How does a binder grip a surface where charged side chains, which prefer to stay in water, are mixed with nonpolar ones? Acylphosphatase poses this problem at a site where a helix lies beside β-strands. The binder here is a nanobody.

Target sequence: MTIKTIQIVVTGQVQGVGFRFSTYQKATKIKLTGYVKNLSTGQVEIVTQGSEEQIKELLQWLDDGGPRSAHIERYHVTDYTKDTVFSRFAVTY

Starting nanobody: QLQLVESGGGLVQAGGSMRLSCAASRNVKYYTVGWHRQAPGKQRELVAKIFLSLTDYADSVKGRFTISRDNTKNTVYLQMNSLKVEDTAVYYCAAGLYIRKGTYWGQGTQVTVSS

Predicted structure:
């Protein structure tokens, strides 16, 4: 079982609408670790660590529109290049 | 903008093999990439899809078809073995992270299996 760490940058109406908390709840339910953070650009950054199946489940949730309170326009996924081990999923400021 | 170009189709005898390629214009490592097919008079159906190392297949092709990827070439392959006349169709490559808003399709490649 391969553990991967990825960065997801979400564009849309995603700040100030409960998106970070909803992402935390979803990621915790899936048992992913990492963090979710607002960016100064108005985007949201998600860094998450887990198995391919766990990551697929989170990406599917985003593809389905995430929480109803947010409007996801698009997201972009890249490798996370730091060798950080996350022990839980946190909302970061 | 993502562009997808299929190649490798053609005419093959039943029982034969053929390999399709889907070349992407940029990195699709974190996309779900799939092959769909549409036979004459039928609806387009999913054949196979791949996300990272996770693969899924339609029941009609399990054990005969294999989807794979080469991220260094931004290319996804469909190896088709033990081909049947029923596999005759136009085969389309599709890719998306946000399927409901962002599915990208290729132009299709014809596969014809003769008896």
């Amino acid at each position: 079982m391969t553990i991967k760490t990825i960065q997801i940058v979400v564009t849309g109406q995603v700040q100030g609408v409960g998106f970070r908390f909803s992402t935390y709840q979803k990621a915790t339910k899936i048992k992913l670790t990492g963090y979710v953070k607002n960016l100064s650009t108005g985007q949201v950054e998600i860094v998450t660590q887990g198995s391919e199946e766990q990551i697929k489940e989170l990406l599917q949730w985003l593809d389905d529109g995430g929480p109803r309170s947010a409007h996801i326009e698009r997201y972009h996924v890249t490798d996370y290049t730091k060798d950080t081990v996350f022990s839980r999923f946190a909302v970061t400021y | 903008q993502l562009q997808l170009v299929e190649s490798g189709g053609g005419l093959v005898q039943a029982g034969g093999s053929m390999r399709l390629s889907c070349a992407a214009s940029r990195n699709v490592k974190y996309y779900t990439v799939g092959w769909h097919r549409q036979a004459p008079g039928k609806q387009r159906e999913l054949v196979a899809k791949i996300f990272l190392s996770l693969t899924d297949y339609a029941d009609s092709v399990k054990g005969r078809f294999t989807i794979s990827r080469d991220n260094t070439k931004n290319t996804v392959y469909l190896q088709m073995n033990s081909l049947k006349v029923e596999d005759t169709a136009v085969y389309y490559c599709a890719a998306g992270l946000y399927i409901r808003k962002g599915t990208y399709w290729g132009q299709g490649t014809q596969v014809t299996v003769s008896s």

All structures and binding changes come from a computational model that judges predicted interfaces, and none is measured. Residues are numbered sequentially along each chain, without an antibody scheme. Every substitution is in the nanobody, and each mutant is compared with its parent, the best design so far.

Would I to L at position 99 with G to F at position 102 help or hurt the predicted interaction? In CDR3, I99 only grazes target D63, and G102 has no steady contact.

Result: Help, and this mutant becomes the parent. The pose shifts, and L99 lies against target K56, L59 and Q60, with a backbone hydrogen bond to D63. F102 makes no steady contact. Better seating on the helix probably outweighs some packing lost elsewhere, though neither substitution can be credited alone.

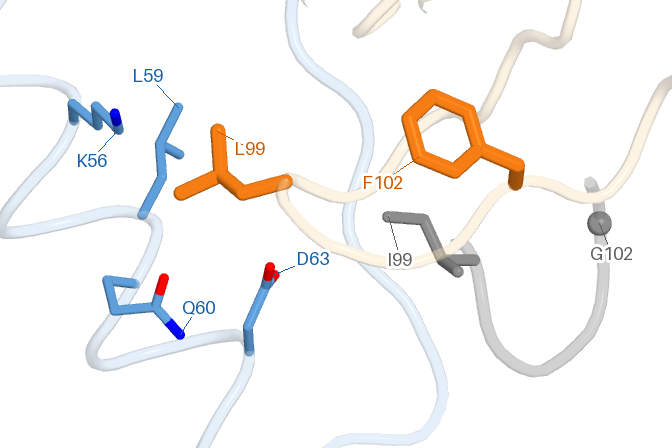
I to L at position 99 and G to F at position 102, with the old binder laid onto the new pose, old side chains gray, new ones orange, and target K56, L59, Q60 and D63 blue. The close-ups each come from a single predicted structure, whose polar contacts are dashed; some don't hold up in repeat predictions, and the text doesn't count them.

Is combining K to D at position 29, Y to F at position 30 and L to Y at position 54 harmful or helpful to the modelled complex? K29 forms a salt bridge with target D79. Y30 covers target I6, V77, T78 and D79, hydrogen bonding to the last. L54 touches target E52, E53 and K56.

Result: Very harmful. No reliable pose emerges, so repulsion between binder D29 and target D79 is only one possible cause.

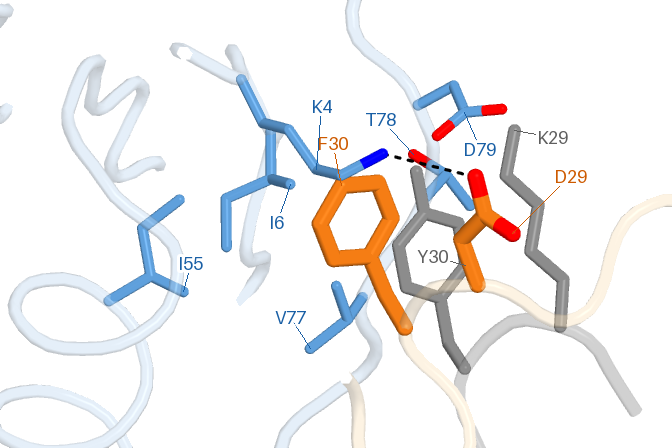
Y to F at position 30 and K to D at position 29, near target K4, I6, V77 and D79.

Is the target predicted to be bound less tightly after Y to V at position 30 and S to N at position 53? Y30 rests on the target's strands, and S53 hydrogen bonds to target E52.

Result: Yes, less tightly, the model predicts. N53 keeps the bonds to E52, but V30 touches only target T78 and D79, without a hydrogen bond. CDR3 gains contacts at target H76 and V77 and loses them at D63. Valine may be too short to replace the ring.

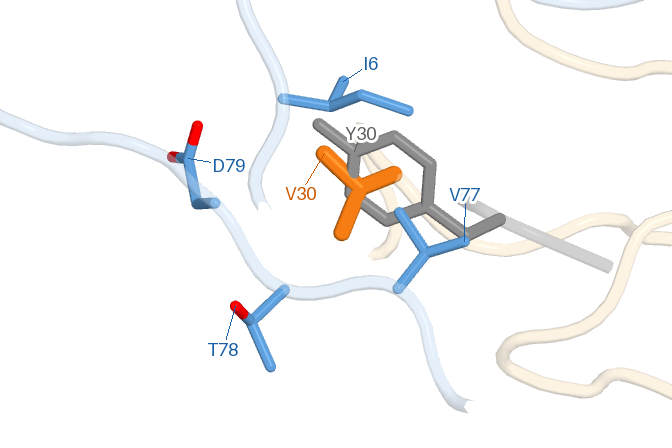
Y to V at position 30, with target I6, V77, T78 and D79.

Where does a mutant with L to F at position 99 and F to G at position 102 stand in predicted binding? L99 sits on the target helix, while F102 has no steady contact.

Result: Behind the parent. Neither new residue holds the target steadily, so the lost helix contact is the likely cost. Either substitution could have displaced the loop.

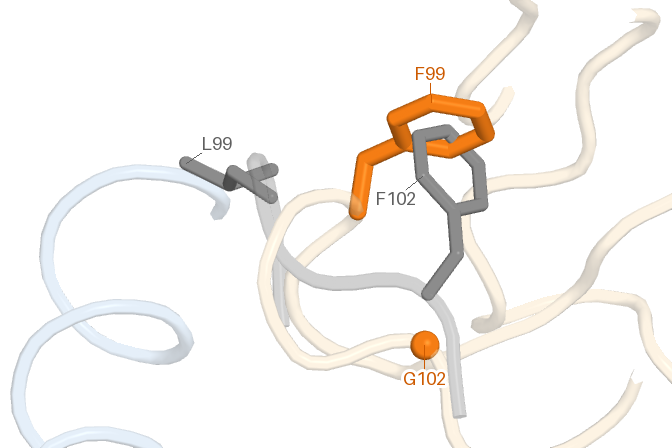
L to F at position 99 and F to G at position 102, with the old binder laid onto the new pose.

Does K to Y at position 29 favour or disfavour predicted binding? K29 pairs with target D79.

Result: It disfavours predicted binding. Y29 hydrogen bonds to target K4, and the salt bridge is gone. This lone substitution suggests that the charge pair is worth more than its neutral replacement.

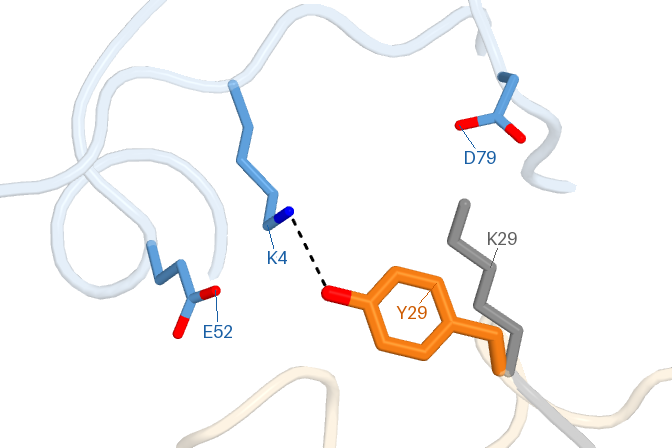
K to Y at position 29, with target K4, E52 and D79.

Would L to H at position 54 with Y to F at position 98 help or hurt? L54 lies along target E52, E53 and K56, and Y98 against target D63 and Y75.

Result: Hurt, by a large predicted margin. The nanobody cannot be placed with confidence, so contacts cannot say which substitution is responsible.

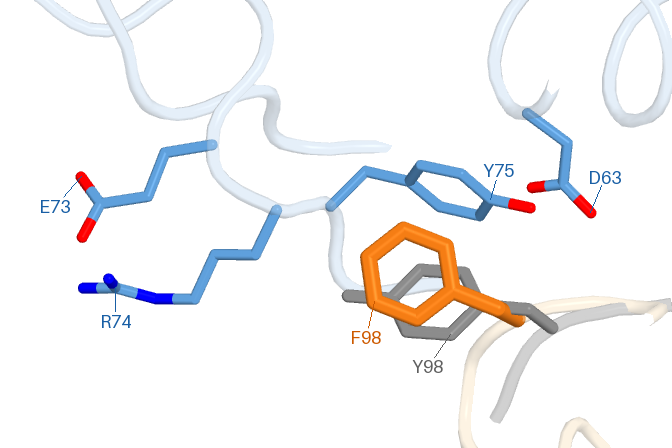
Y to F at position 98, with target D63, E73, R74 and Y75.

Is L to Y at position 97 harmful or helpful to the modelled complex? L97 only brushes target Y75.

Result: Harmful. Yet Y97 presses against target H76 and hydrogen bonds to it, and CDR2 gains packing. These contacts do not explain the loss, a reminder that added contacts need not improve a design.

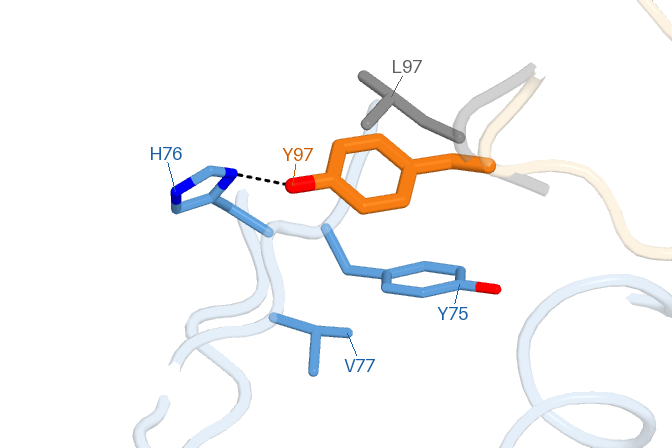
L to Y at position 97, with target Y75, H76 and V77.

Is the target expected to be bound less tightly after Y to T at position 98 and R to I at position 100? Y98 touches target D63 and Y75. R100 packs and hydrogen bonds with target Q60 and forms a salt bridge with D64.

Result: No, tighter binding is predicted, and both substitutions are carried forward. T98 keeps both neighbours, while I100 merely skims target D63. The contacts do not explain the gain, though exposed polar pairs may barely repay the cost of shedding water.

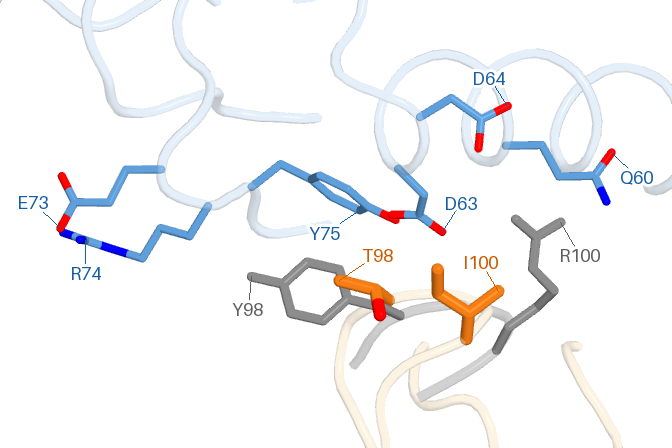
Y to T at position 98 and R to I at position 100, near target Q60, D63, D64 and Y75.

Where does L to E at position 97 leave predicted binding relative to the parent? L97 still has only glancing contact with target Y75.

Result: Ahead, making this the new parent. E97 lightly touches target Y75 and H76, and binder F51 regains packing against target K56. A position so loosely engaged may suit a water-loving side chain better than leucine or tyrosine.

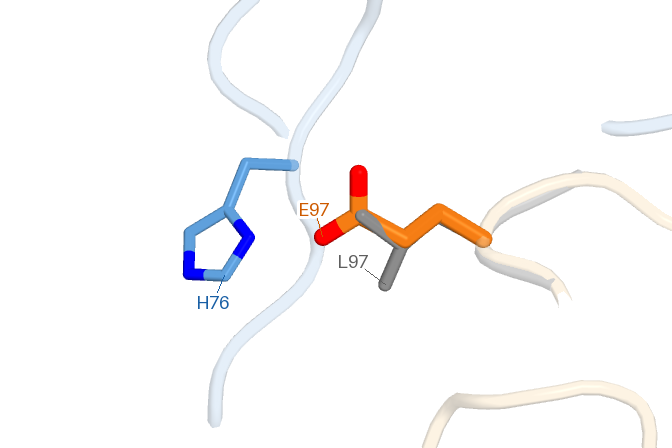
L to E at position 97, with target H76.

Does Y to M at position 30 with L to K at position 99 favour or disfavour modelled binding? Y30 covers the target's strands, and L99 its helix.

Result: It strongly disfavours predicted binding. No dependable pose remains, plausibly because two separate packing sites are disturbed at once.

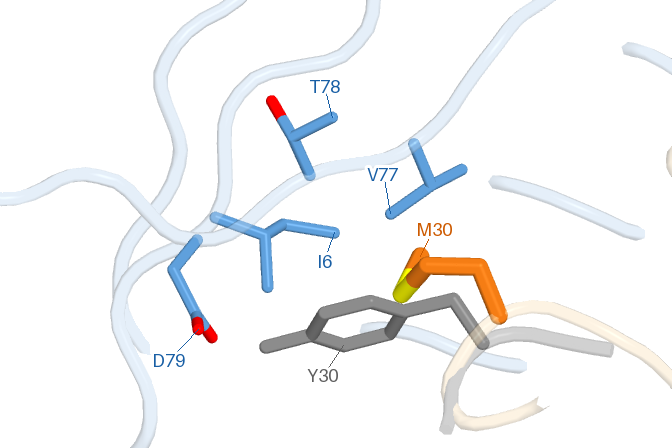
Y to M at position 30, laid onto the parent's pose, with target I6, V77, T78 and D79.

Would K to T at position 29 with L to F at position 99 help or hurt the predicted interaction? K29 pairs with target D79, and L99 contacts target K56, L59, Q60 and D63.

Result: Hurt, severely. T29 has no steady contact, whereas F99 this time keeps leucine's partners. The missing salt bridge probably contributes, but binder T98 also leaves target Y75, so the larger ring may share the blame.

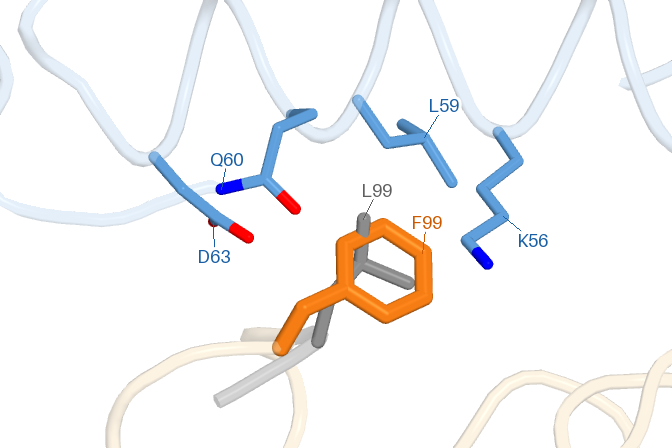
L to F at position 99, with target K56, L59, Q60 and D63.

Is combining V to I at position 28, T to P at position 55 and D to E at position 56 harmful or helpful? V28 and T55 have no steady contact, and binder D56 forms a salt bridge with target K56.

Result: Helpful to predicted binding, and all three pass into the parent. E56 keeps the bridge, while I28 and P55 remain off the interface. Glutamate's longer reach or proline's stiffening of CDR2 might contribute, but the contacts do not settle it.

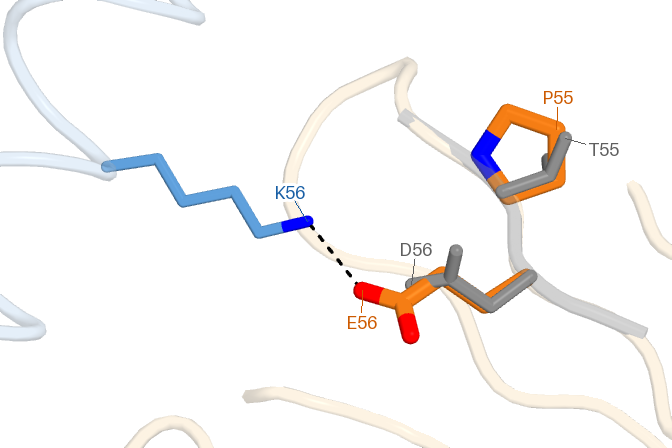
D to E at position 56 and T to P at position 55, with target K56.

Is the target predicted to be bound less tightly after S to G at position 53 and L to I at position 99? S53 makes side-chain and backbone hydrogen bonds with target E52, and L99 rests on the helix.

Result: Yes, weaker binding is predicted. G53 keeps only the backbone bond. I99 retains leucine's contacts, although binder T98 loses target Y75. The missing hydroxyl, glycine's flexibility or isoleucine's branching could each matter.

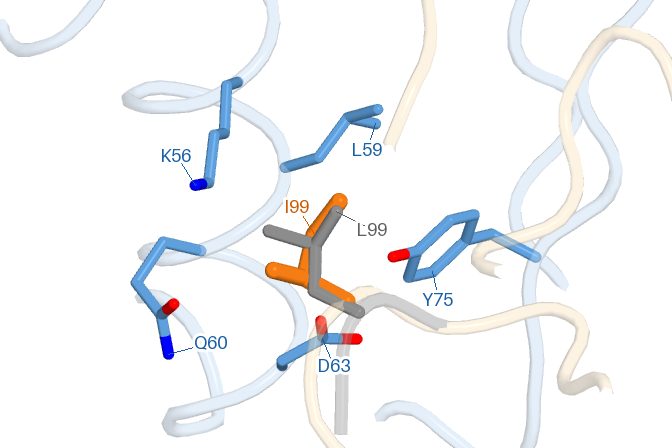
L to I at position 99, with target K56, L59, Q60, D63 and Y75.

Where does a mutant with L to E at position 52 and L to R at position 99 stand in predicted binding? Binder L52 touches target K4 and E52, and L99 lies against target K56, L59 and Q60.

Result: Far behind the parent, with no trustworthy pose. Both substitutions put charge where leucine packed, and burying those charges is probably costly.

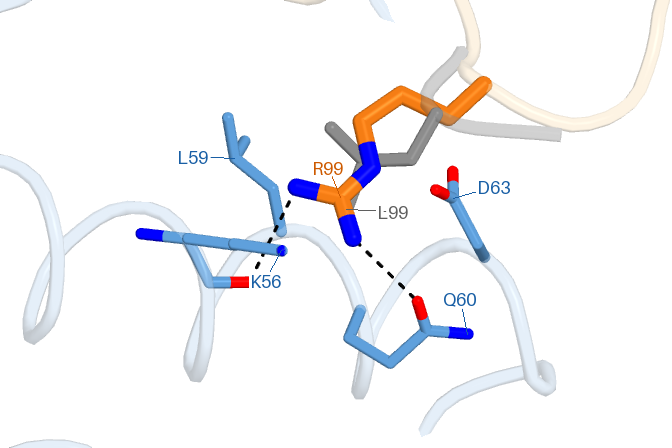
L to R at position 99, with target K56, L59, Q60 and D63.

Does L to K at position 54 with I to H at position 100 favour or disfavour computed binding? L54 spans target E52, E53 and K56, while I100 grazes target Q60 and D63.

Result: It strongly disfavours predicted binding. K54 gains a salt bridge with target E53, and H100 packs and hydrogen bonds with target Q60. However, target K56 loses both its bridge to binder E56 and its packing with L99. The new lysine may repel it.

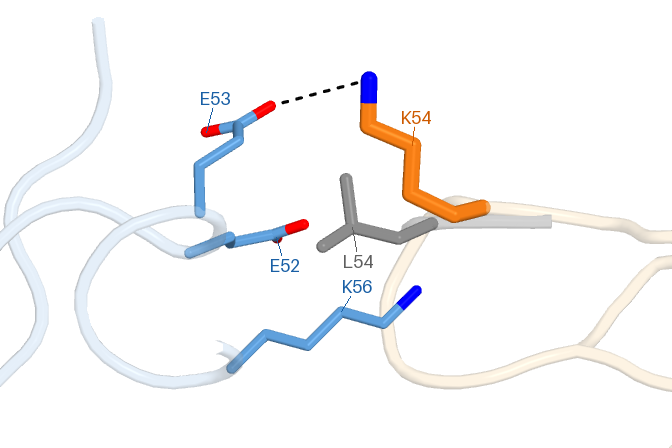
L to K at position 54, with target E52, E53 and K56.

Would Y to V at position 30, L to I at position 54 and I to M at position 100 together help or hurt? Y30 lies on the target's strands and L54 on its helix, which I100 only brushes.

Result: Hurt, according to the prediction. I54 and M100 keep the old contacts, but V30 loses target I6 and the hydrogen bond to D79. CDR3 again trades a bond to target D63 for one to V77. This echoes the earlier valine mutant and points to position 30 without isolating it.

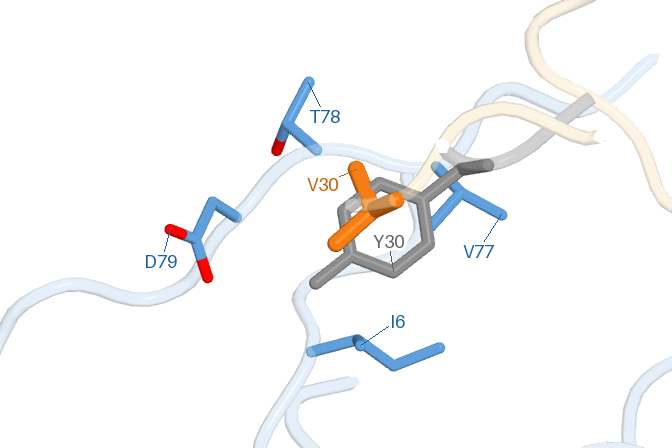
Y to V at position 30, with target I6, V77, T78 and D79.

Is Y to F at position 30 with T to L at position 98 harmful or helpful to the modelled complex? Y30 covers the strands and hydrogen bonds to target D79, and T98 touches target D63 and Y75.

Result: Very harmful, and the pose is uncertain. Both F30 mutants fare this way, suggesting that tyrosine's hydroxyl matters, although each carries another change.

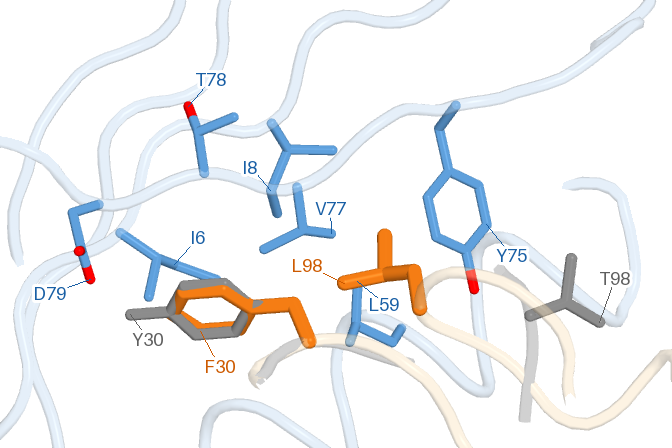
Y to F at position 30 and T to L at position 98, laid onto the parent's pose, near target I6, L59, Y75 and D79.

Is the target expected to be bound less tightly after E to D at position 56, T to Y at position 98 and I to R at position 100? Binder E56 pairs with target K56, T98 touches target D63 and Y75, and I100 skims the helix.

Result: No, predicted binding is about equally tight, and the parent stays. D56 loses the bridge, but R100 forms one with target D63, and Y98 hydrogen bonds to the backbone of target Y75 and V77. Gains and losses may cancel. These reversals undo parts of earlier improvements, so a residue's value seems to depend on its neighbours.

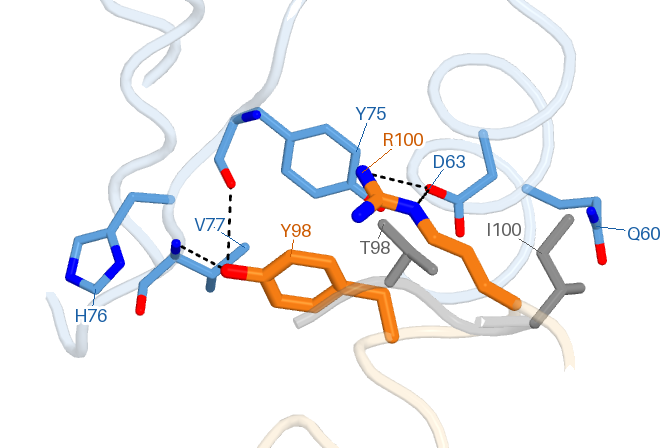
T to Y at position 98 and I to R at position 100, near target Q60, D63, Y75 and V77.

The best design is therefore this last parent, carrying I28, P55, E56, E97, T98, L99, I100 and F102. It is predicted to bind far better than the start, with a confidently modelled interface.

Final nanobody: QLQLVESGGGLVQAGGSMRLSCAASRNIKYYTVGWHRQAPGKQRELVAKIFLSLPEYADSVKGRFTISRDNTKNTVYLQMNSLKVEDTAVYYCAAGETLIKFTYWGQGTQVTVSS

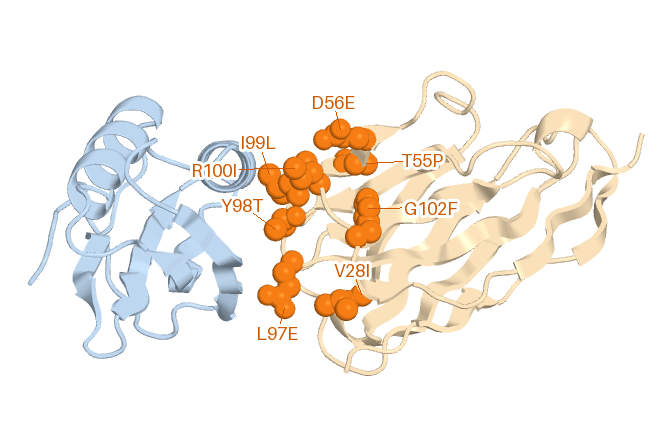
The final complex, with the target pale blue, the binder pale orange and side chains that differ from the start as orange spheres.

What does this target want from a binder? On its strands, the predictions favour binder K29 to pair with target D79, and Y30 to cover the patch around target I6 and V77 while hydrogen bonding to D79. Along the helix, they favour nonpolar packing from binder F51, L52, L54 and L99, supported by the S53 hydroxyl at target E52 and an acidic side chain at position 56 opposite target K56. Binder position 97 does best with glutamate among those tried, while 98 and 100 accept threonine with isoleucine or, in the final setting, tyrosine with arginine.

The predictions argue against removing K29's charge, replacing Y30, or putting charges at binder positions 52, 54 and 99, even where a new salt bridge can form. Only positions 29 and 97 are tested singly, so the other preferences are inferred from contacts and combined substitutions.